Side-chain changes in a minibinder against a glyoxalase-like protein

The target was a glyoxalase-like domain-containing protein from Alphaproteobacteria.

Target sequence: MKIDHIFMGSETPDEHVKILVDFGLTEGESNSHPQQGTAVRRFFFENSYFEFLYISNLSDIKSPTTRPAQYFERITANDNQTSPFAICFRPGGNSLDFSNYKSWIYRPKFLPHPFKMDIYGHKLSDPMLCYMGFVSDESFKKRIPQRHQIGFKDITLLRILSPYADLDSKLKQDLNKSELVKFKHNATHTIELTFDDAKQNKTHDFRPQLPIIFKW

Starting binder sequence: MGETEIKGKKMKLIGLNQLSTNRFILEFRSLEDPDEIYFLYIYDYDELLEVVEKVNKGKEIKVKN

Predicted complex (target, then binder):
């Protein structure tokens, strides 16, 4: 499997997008999720993308179909107990096989049968982990624009910084051994994105405005 | 995932990519040649639902040139 995208829940997507645009990223096409009550503002790279997930319809995000995915809780989190992050994976690469881990099936109304998401774990203190077995590499390059003033091409490492970084599941242990995802202790929920194998040896810390660190 | 026929070839639905709110790609793989991938572009959510329902029922997908 490989990382398809990462989201951060946001109550202020316009403000958060502006921070990344001012830094040198180019915003890509937005998206919405009918009957899930969510929409996204996105930044595409060559291998994956990052998005801010926000509430587009309060009734739909709380609907019986959507509520178990806990998007509302992650977007409206205002304390240090809930992670606002998710990591969504797609087929490919030569790493972990998600069929080896317990999941529950999430069938949002915007995805027609037979398409589904597999969701791993239930703790809000962890990032949401999901697998989308229906997304391929062949169509990924159709997501545009992927070029940025800052020159980022690929996300090459994701670090999850958390007060709840214990490797208390086989999946978290196996992800932590991977070249793509690491779990580290930190006082607050933060993600660190490394671009292009950190060849330029640069760092930018967006805290406290965004709980995000870029390395490149 | 379902099987269908497109332009006289047997195809299996293997993927969906939502590019944006009303822009979708359905991916089909040929049953006769596993290296052959057909991309069907769809620009309407209701059309997406209709096409996928036909595939789920084993019906032919008619496409325009």
């Amino acid at each position: 499997m490989k990382i398809d995208h990462i989201f951060m829940g946001s109550e202020t997507p316009d403000e958060h997008v502006k921070i990344l645009v001012d830094f040198g990223l180019t915003e890509g096409e937005s998206n919405s999720h009918p009957q899930q009550g969510t929409a996204v503002r996105r930044f595409f790279f060559e291998n994956s993308y990052f998005e801010f997930l926000y509430i587009s319809n309060l009734s739909d995000i709380k609907s019986p179909t959507t509520r178990p995915a806990q998007y509302f809780e992650r977007i409206t989190a205002n304390d240090n107990q809930t992670s606002p992050f998710a990591i969504c994976f797609r087929p490919g690469g030569n790493s972990l096989d998600f069929s080896n881990y317990k999941s529950w099936i999430y069938r949002p109304k915007f995805l027609p049968h037979p398409f589904k998401m597999d969701i791993y774990g239930h703790k809000l203190s962890d990032p949401m982990l999901c697998y989308m077995g229906f997304v391929s590499d062949e169509s990924f390059k159709k997501r545009i624009p992927q070029r940025h003033q800052i020159g980022f091409k690929d996300i090459t490492l994701l670090r999850i910084l958390s007060p709840y970084a214990d490797l208390d599941s086989k999946l978290k242990q196996d992800l932590n051994k991977s070249e793509l995802v690491k779990f580290k202790h930190n006082a607050t929920h933060t993600i660190e994105l490394t671009f292009d194998d950190a060849k330029q040896n640069k760092t930018h810390d967006f805290r406290p405005q965004l709980p995000i660190i870029f390395k490149w | 995932m379902g099987e269908t026929e497109i332009k006289g070839k047997k195809m299996k639905l293997i993927g969906l990519n939502q590019l944006s709110t009303n822009r979708f790609i359905l991916e089909f793989r040929s049953l006769e040649d596993p290296d052959e991938i057909y991309f069907l572009y769809i620009y309407d959510y209701d059309e997406l639902l209709e096409v996928v329902e036909k595939v789920n029922k084993g019906k032919e997908i008619k496409v325009k040139n």

All structures and outcomes described here were predicted by computation, and none was measured.

The first candidate, M1Q/L16V/N56L, scored far below the starting design, which served as the reference. In that design, the binder's M1 lay against target P114 and F115, its L16 touched F115 and shared a backbone hydrogen bond with target F134, and its N56 bonded to the backbone of target H113. Leucine cannot reproduce asparagine's side-chain bond, but the variant had no reliable pose, and no single change could be blamed.

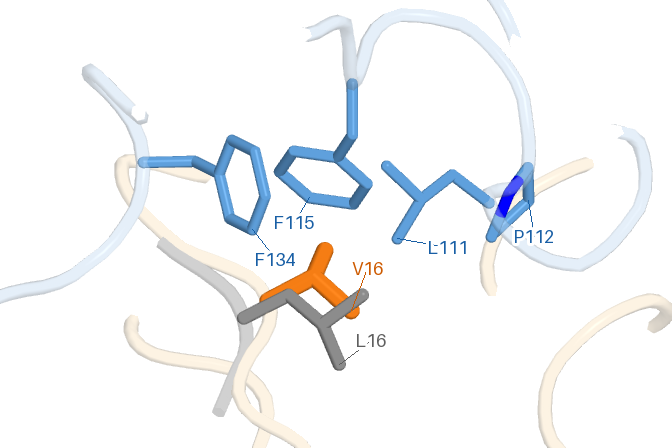
L16V overlaid on the reference pose near target L111, P112, F115 and F134, with the old side chain gray, the new one orange and target residues blue. Dashes in these pictures mark polar contacts in a single prediction; the text counts only contacts that most of the models share.

L16K/S20L/Y45G also came out far behind and could not be placed with confidence. On the binder's second strand, it put a charge beside target F115 and a hydrophobic group beside the acidic target E29. In the helix, glycine removed a tyrosine that had rested on target F110 and bonded to the backbone of K109 and F110. Any of these changes could have been costly.

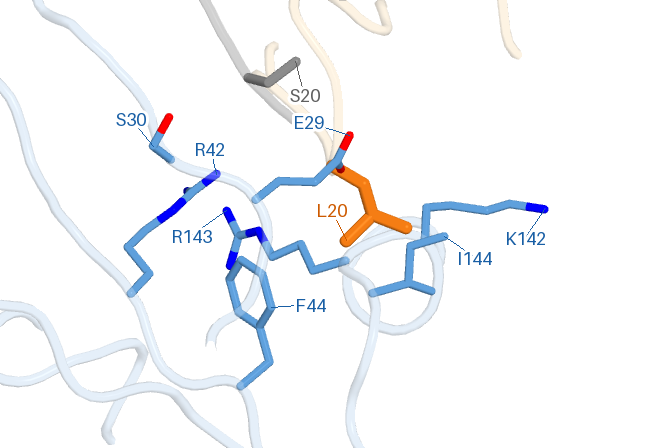
S20L overlaid on the reference pose, with target E29, R42, K142 and R143 among its neighbors.

G15L/Q18S/Y41Q scored far below the reference. Binder Q18 had hydrogen-bonded to target N31 and the backbone of S32, whereas G15 and Y41 had only grazed the target. Serine may have been too short, or the other changes may have disturbed the binder's strands. Without a dependable pose, the cause remained open.

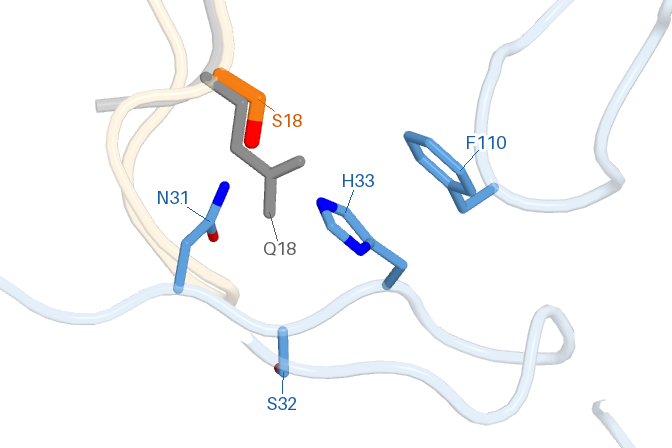
Q18S superimposed on the reference pose beside target N31, S32, H33 and F110.

L49F came out ahead in the prediction. Leucine at this helix position had reached only target P112, while phenylalanine spread across F110, L111 and P112. The broader ring probably suited this hydrophobic loop by covering more of it. Nearby, binder V52 gained contact with target F115, and binder Y45 met target P34 while losing its bond to the K109 backbone. This candidate became the reference.

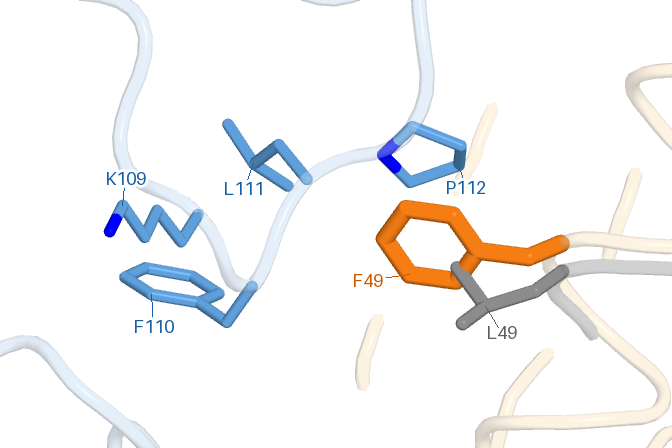
L49F beside target K109, F110, L111 and P112.

L16R fell far below the new reference and yielded no trustworthy pose. Because it was made alone, it showed that position 16 was sensitive. Arginine could in principle keep the backbone bond to target F134, so the likelier problem was a long, charged side chain where leucine had fitted against target F115.

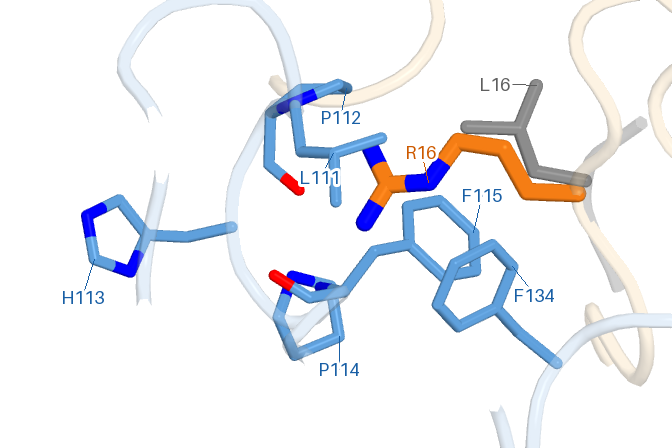
L16R overlaid on the reference pose near target L111 through F115 and F134.

I14M scored about level with the reference and was not kept. Both side chains on the second strand merely brushed target F134. A new contact between binder F39 and target K142 brought no evident benefit.

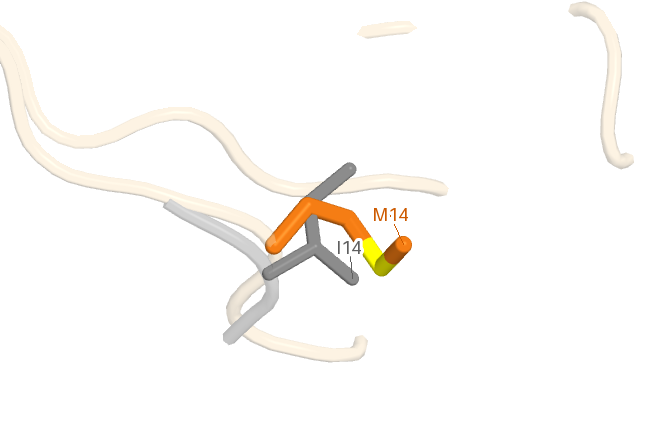
I14M, with no target residue close enough to be drawn.

With L48F, the prediction was again about even, and the reference stood. Phenylalanine sat against target P112 from the binder's helix, as leucine had. Elsewhere the binder gained contacts with target F134 and E29, but its Q18 lost contacts with target N31 and S32, so gains and losses may have canceled.

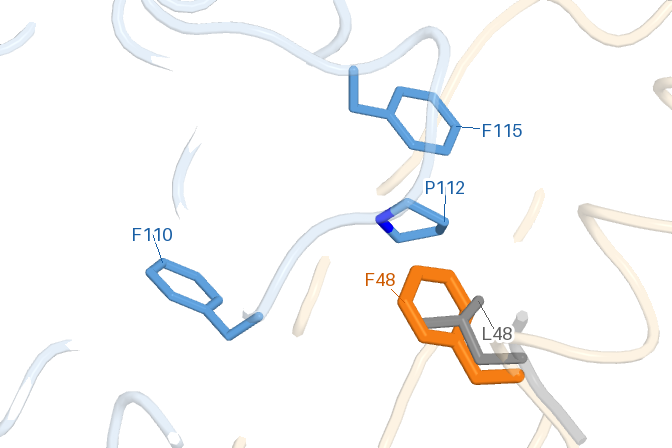
L48F beside target F110, P112 and F115.

L19M made little difference and was set aside. This second-strand residue kept its backbone bond to target R42 and its packing against K142, and methionine also reached target R143. Either side chain could presumably lie along the hydrocarbon portion of the lysine, and the extra reach added no clear advantage.

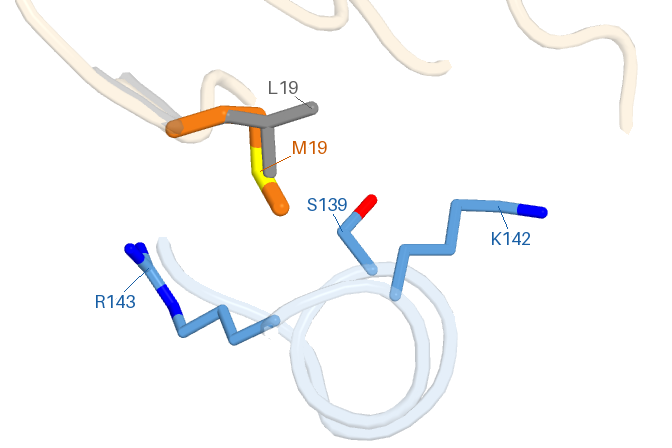
L19M beside target S139, K142 and R143.

L48W came out far behind the reference. Tryptophan retained contact with target P112 and added a hydrogen bond to the F110 backbone. However, binder M1 and L26 both lost their packing against target F115, and binder Y45 lost its packing against F110. Since phenylalanine had been tolerated here, the still larger indole probably shifted the target loop out of its fit, at a cost the new bond did not repay.

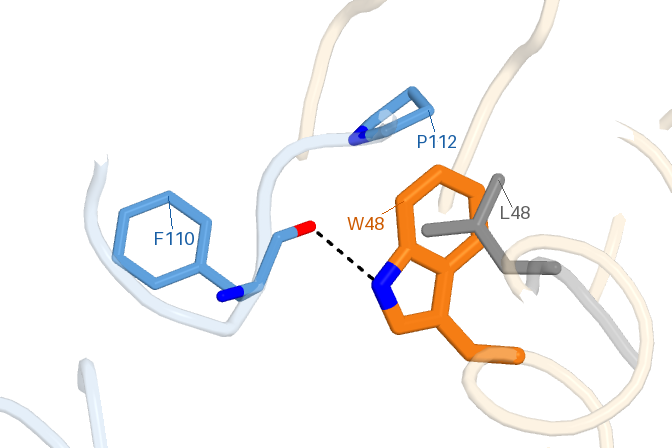
L48W next to target F110 and P112.

I14V finished roughly level, so isoleucine stayed. Valine, like methionine earlier, hardly met target F134, which suggested that this side chain contributed little to the interface.

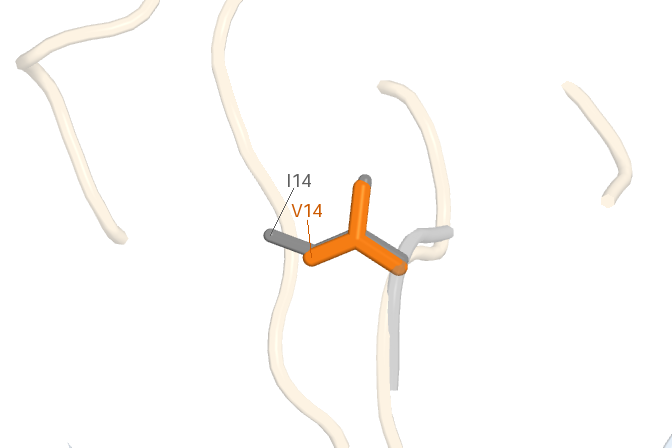
I14V, with no target residue near enough to appear.

F39L/Y45Q/F49W scored below the reference. On the binder's fourth strand, L39 preserved the contact with target E138. Binder Q45 bonded to the target F110 backbone but gave up tyrosine's packing on P34 and F110, while binder W49 touched L111 and P112 without reaching F110. Poorer coverage of F110 was a plausible cause, although the changes were not tested separately.

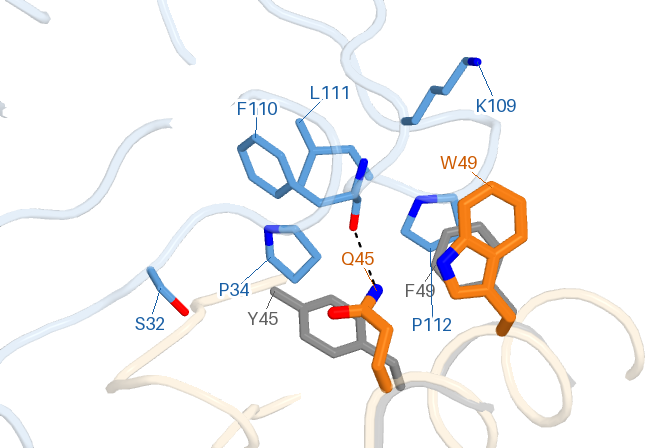
F49W and Y45Q near target S32, P34 and K109 through P112.

F39M/F49L/K59E likewise came out behind. Binder M39 still met target E138, and binder loop position 59 had no lasting target contact with either charge. Restoring leucine at 49 removed its packing against target F110 and L111, and binder V52 lost target F115. This reversal of an earlier gain was the most likely explanation.

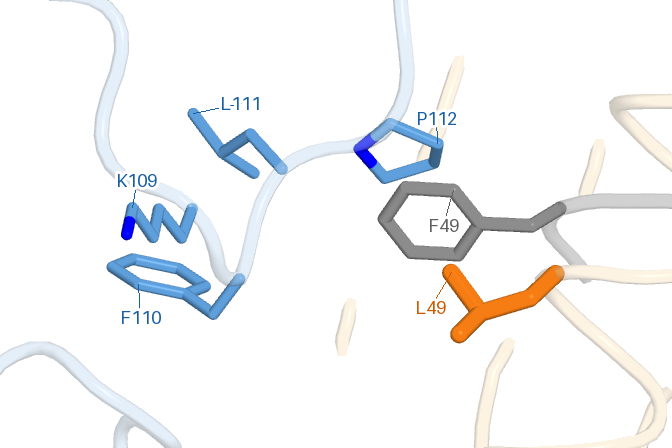
F49L beside target K109, F110, L111 and P112.

I37L/Y45R/V51T scored above the reference. Binder R45 kept tyrosine's contact with target P34 and exchanged packing on F110 for a hydrogen bond to its backbone. Arginine may have suited the site by combining a long stem for packing with a tip that donates hydrogen bonds. Binder L16 also gained contact with target P112. Positions 37 and 51 made no persistent target contact before or after, but indirect effects were possible, so the gain belonged to the set. All three changes joined L49F in the new reference.

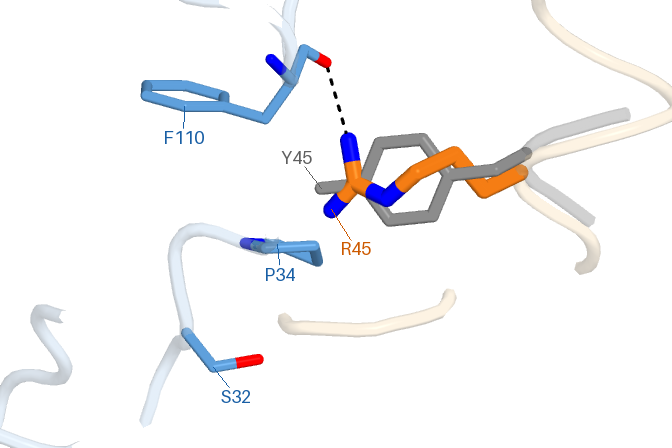
Y45R beside target S32, P34 and F110.

G15W/L19Q/F39R landed far below that reference, with no reliable placement on the target. It put a bulky ring in place of a glycine near target F115 and F134, a polar group where leucine had lain along target K142, and arginine by target E138. Any attraction between those last opposite charges was evidently insufficient, and the individual effects could not be resolved.

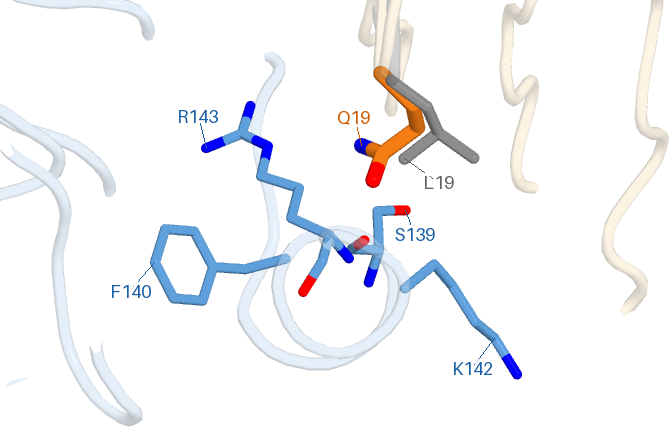
L19Q superimposed on the reference pose near target S139, F140, K142 and R143.

L13Y/L26F/F49Y came out far behind in the prediction. The new rings at binder strand positions 13 and 26 still touched target F115, but binder Y49 held only P112, losing F110 and L111. Binder L16 also lost target P112, and binder N56 lost its bond to the H113 backbone. The larger side chains may together have crowded the loop, and new contacts with target S32 and E138 did not compensate.

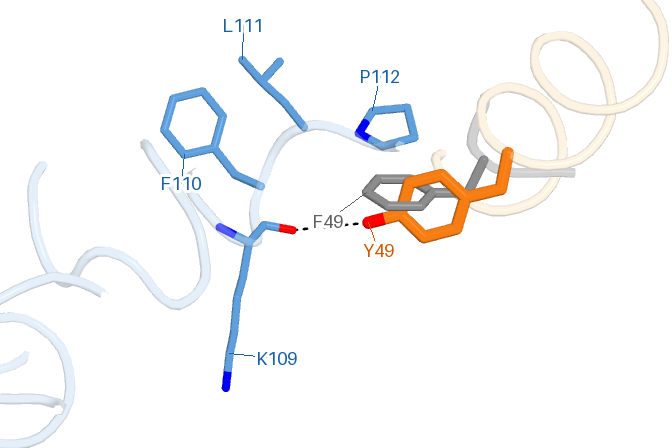
F49Y beside target K109, F110, L111 and P112.

L19M/R23Q/F39L scored about the same as the reference and was not adopted. Binder M19 again reached target R143, and binder L39 stayed against target E138. On the third strand, R23Q gave up a salt bridge to target E29. Either that bridge mattered little, or added packing, including binder T21 on target S32 and binder L37 on E138, offset its loss.

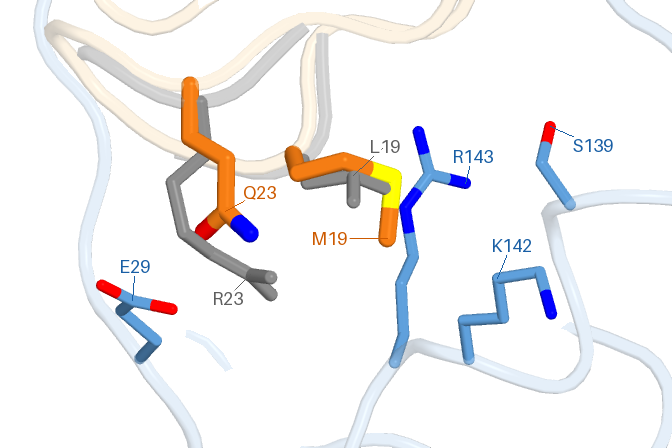
L19M and R23Q with target E29, S139, K142 and R143.

The best design overall carried I37L/Y45R/L49F/V51T. It scored far above the starting design, and its interface was predicted with confidence.

Final binder sequence: MGETEIKGKKMKLIGLNQLSTNRFILEFRSLEDPDELYFLYIYDRDELFETVEKVNKGKEIKVKN

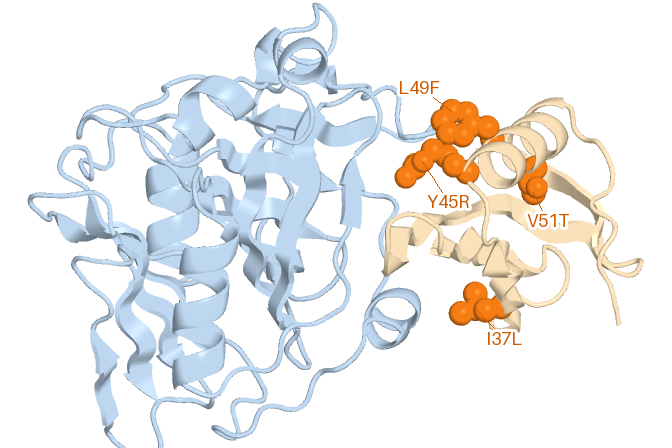
The whole final complex, with the target pale blue, the binder pale orange and side chains that differ from the start as orange spheres.

Against this target, the predictions favored a closely fitted hydrophobic surface around the target loop from F110 to F115. Binder M1, L13, L16, L26 and V52 surrounded F115, while binder L16, L48, F49 and V52 met P112. Phenylalanine at 49 was the only change shown to help on its own. Arginine at 45, touching target P34 and bonding to the F110 backbone, was favored in combination with L37 and T51.

Hydrogen bonds completed the modelled interface. They ran from the backbones of binder L16, L19 and T21 to target F134, R42 and N31, and from binder N17, E27 and N56 to target R143, S136 and H113, respectively. There was room for methionine or valine at binder position 14, methionine at 19 and phenylalanine at 48, and for Q23 and L39 alongside M19.

The predictions argued most directly against arginine at 16 and tryptophan at 48. They also disfavored combinations that replaced G15 with a large residue, shortened position 45, or enlarged positions 13, 26 and 49 together. Added bulk was favored where it covered more of the target loop while leaving the neighboring hydrophobic contacts in place.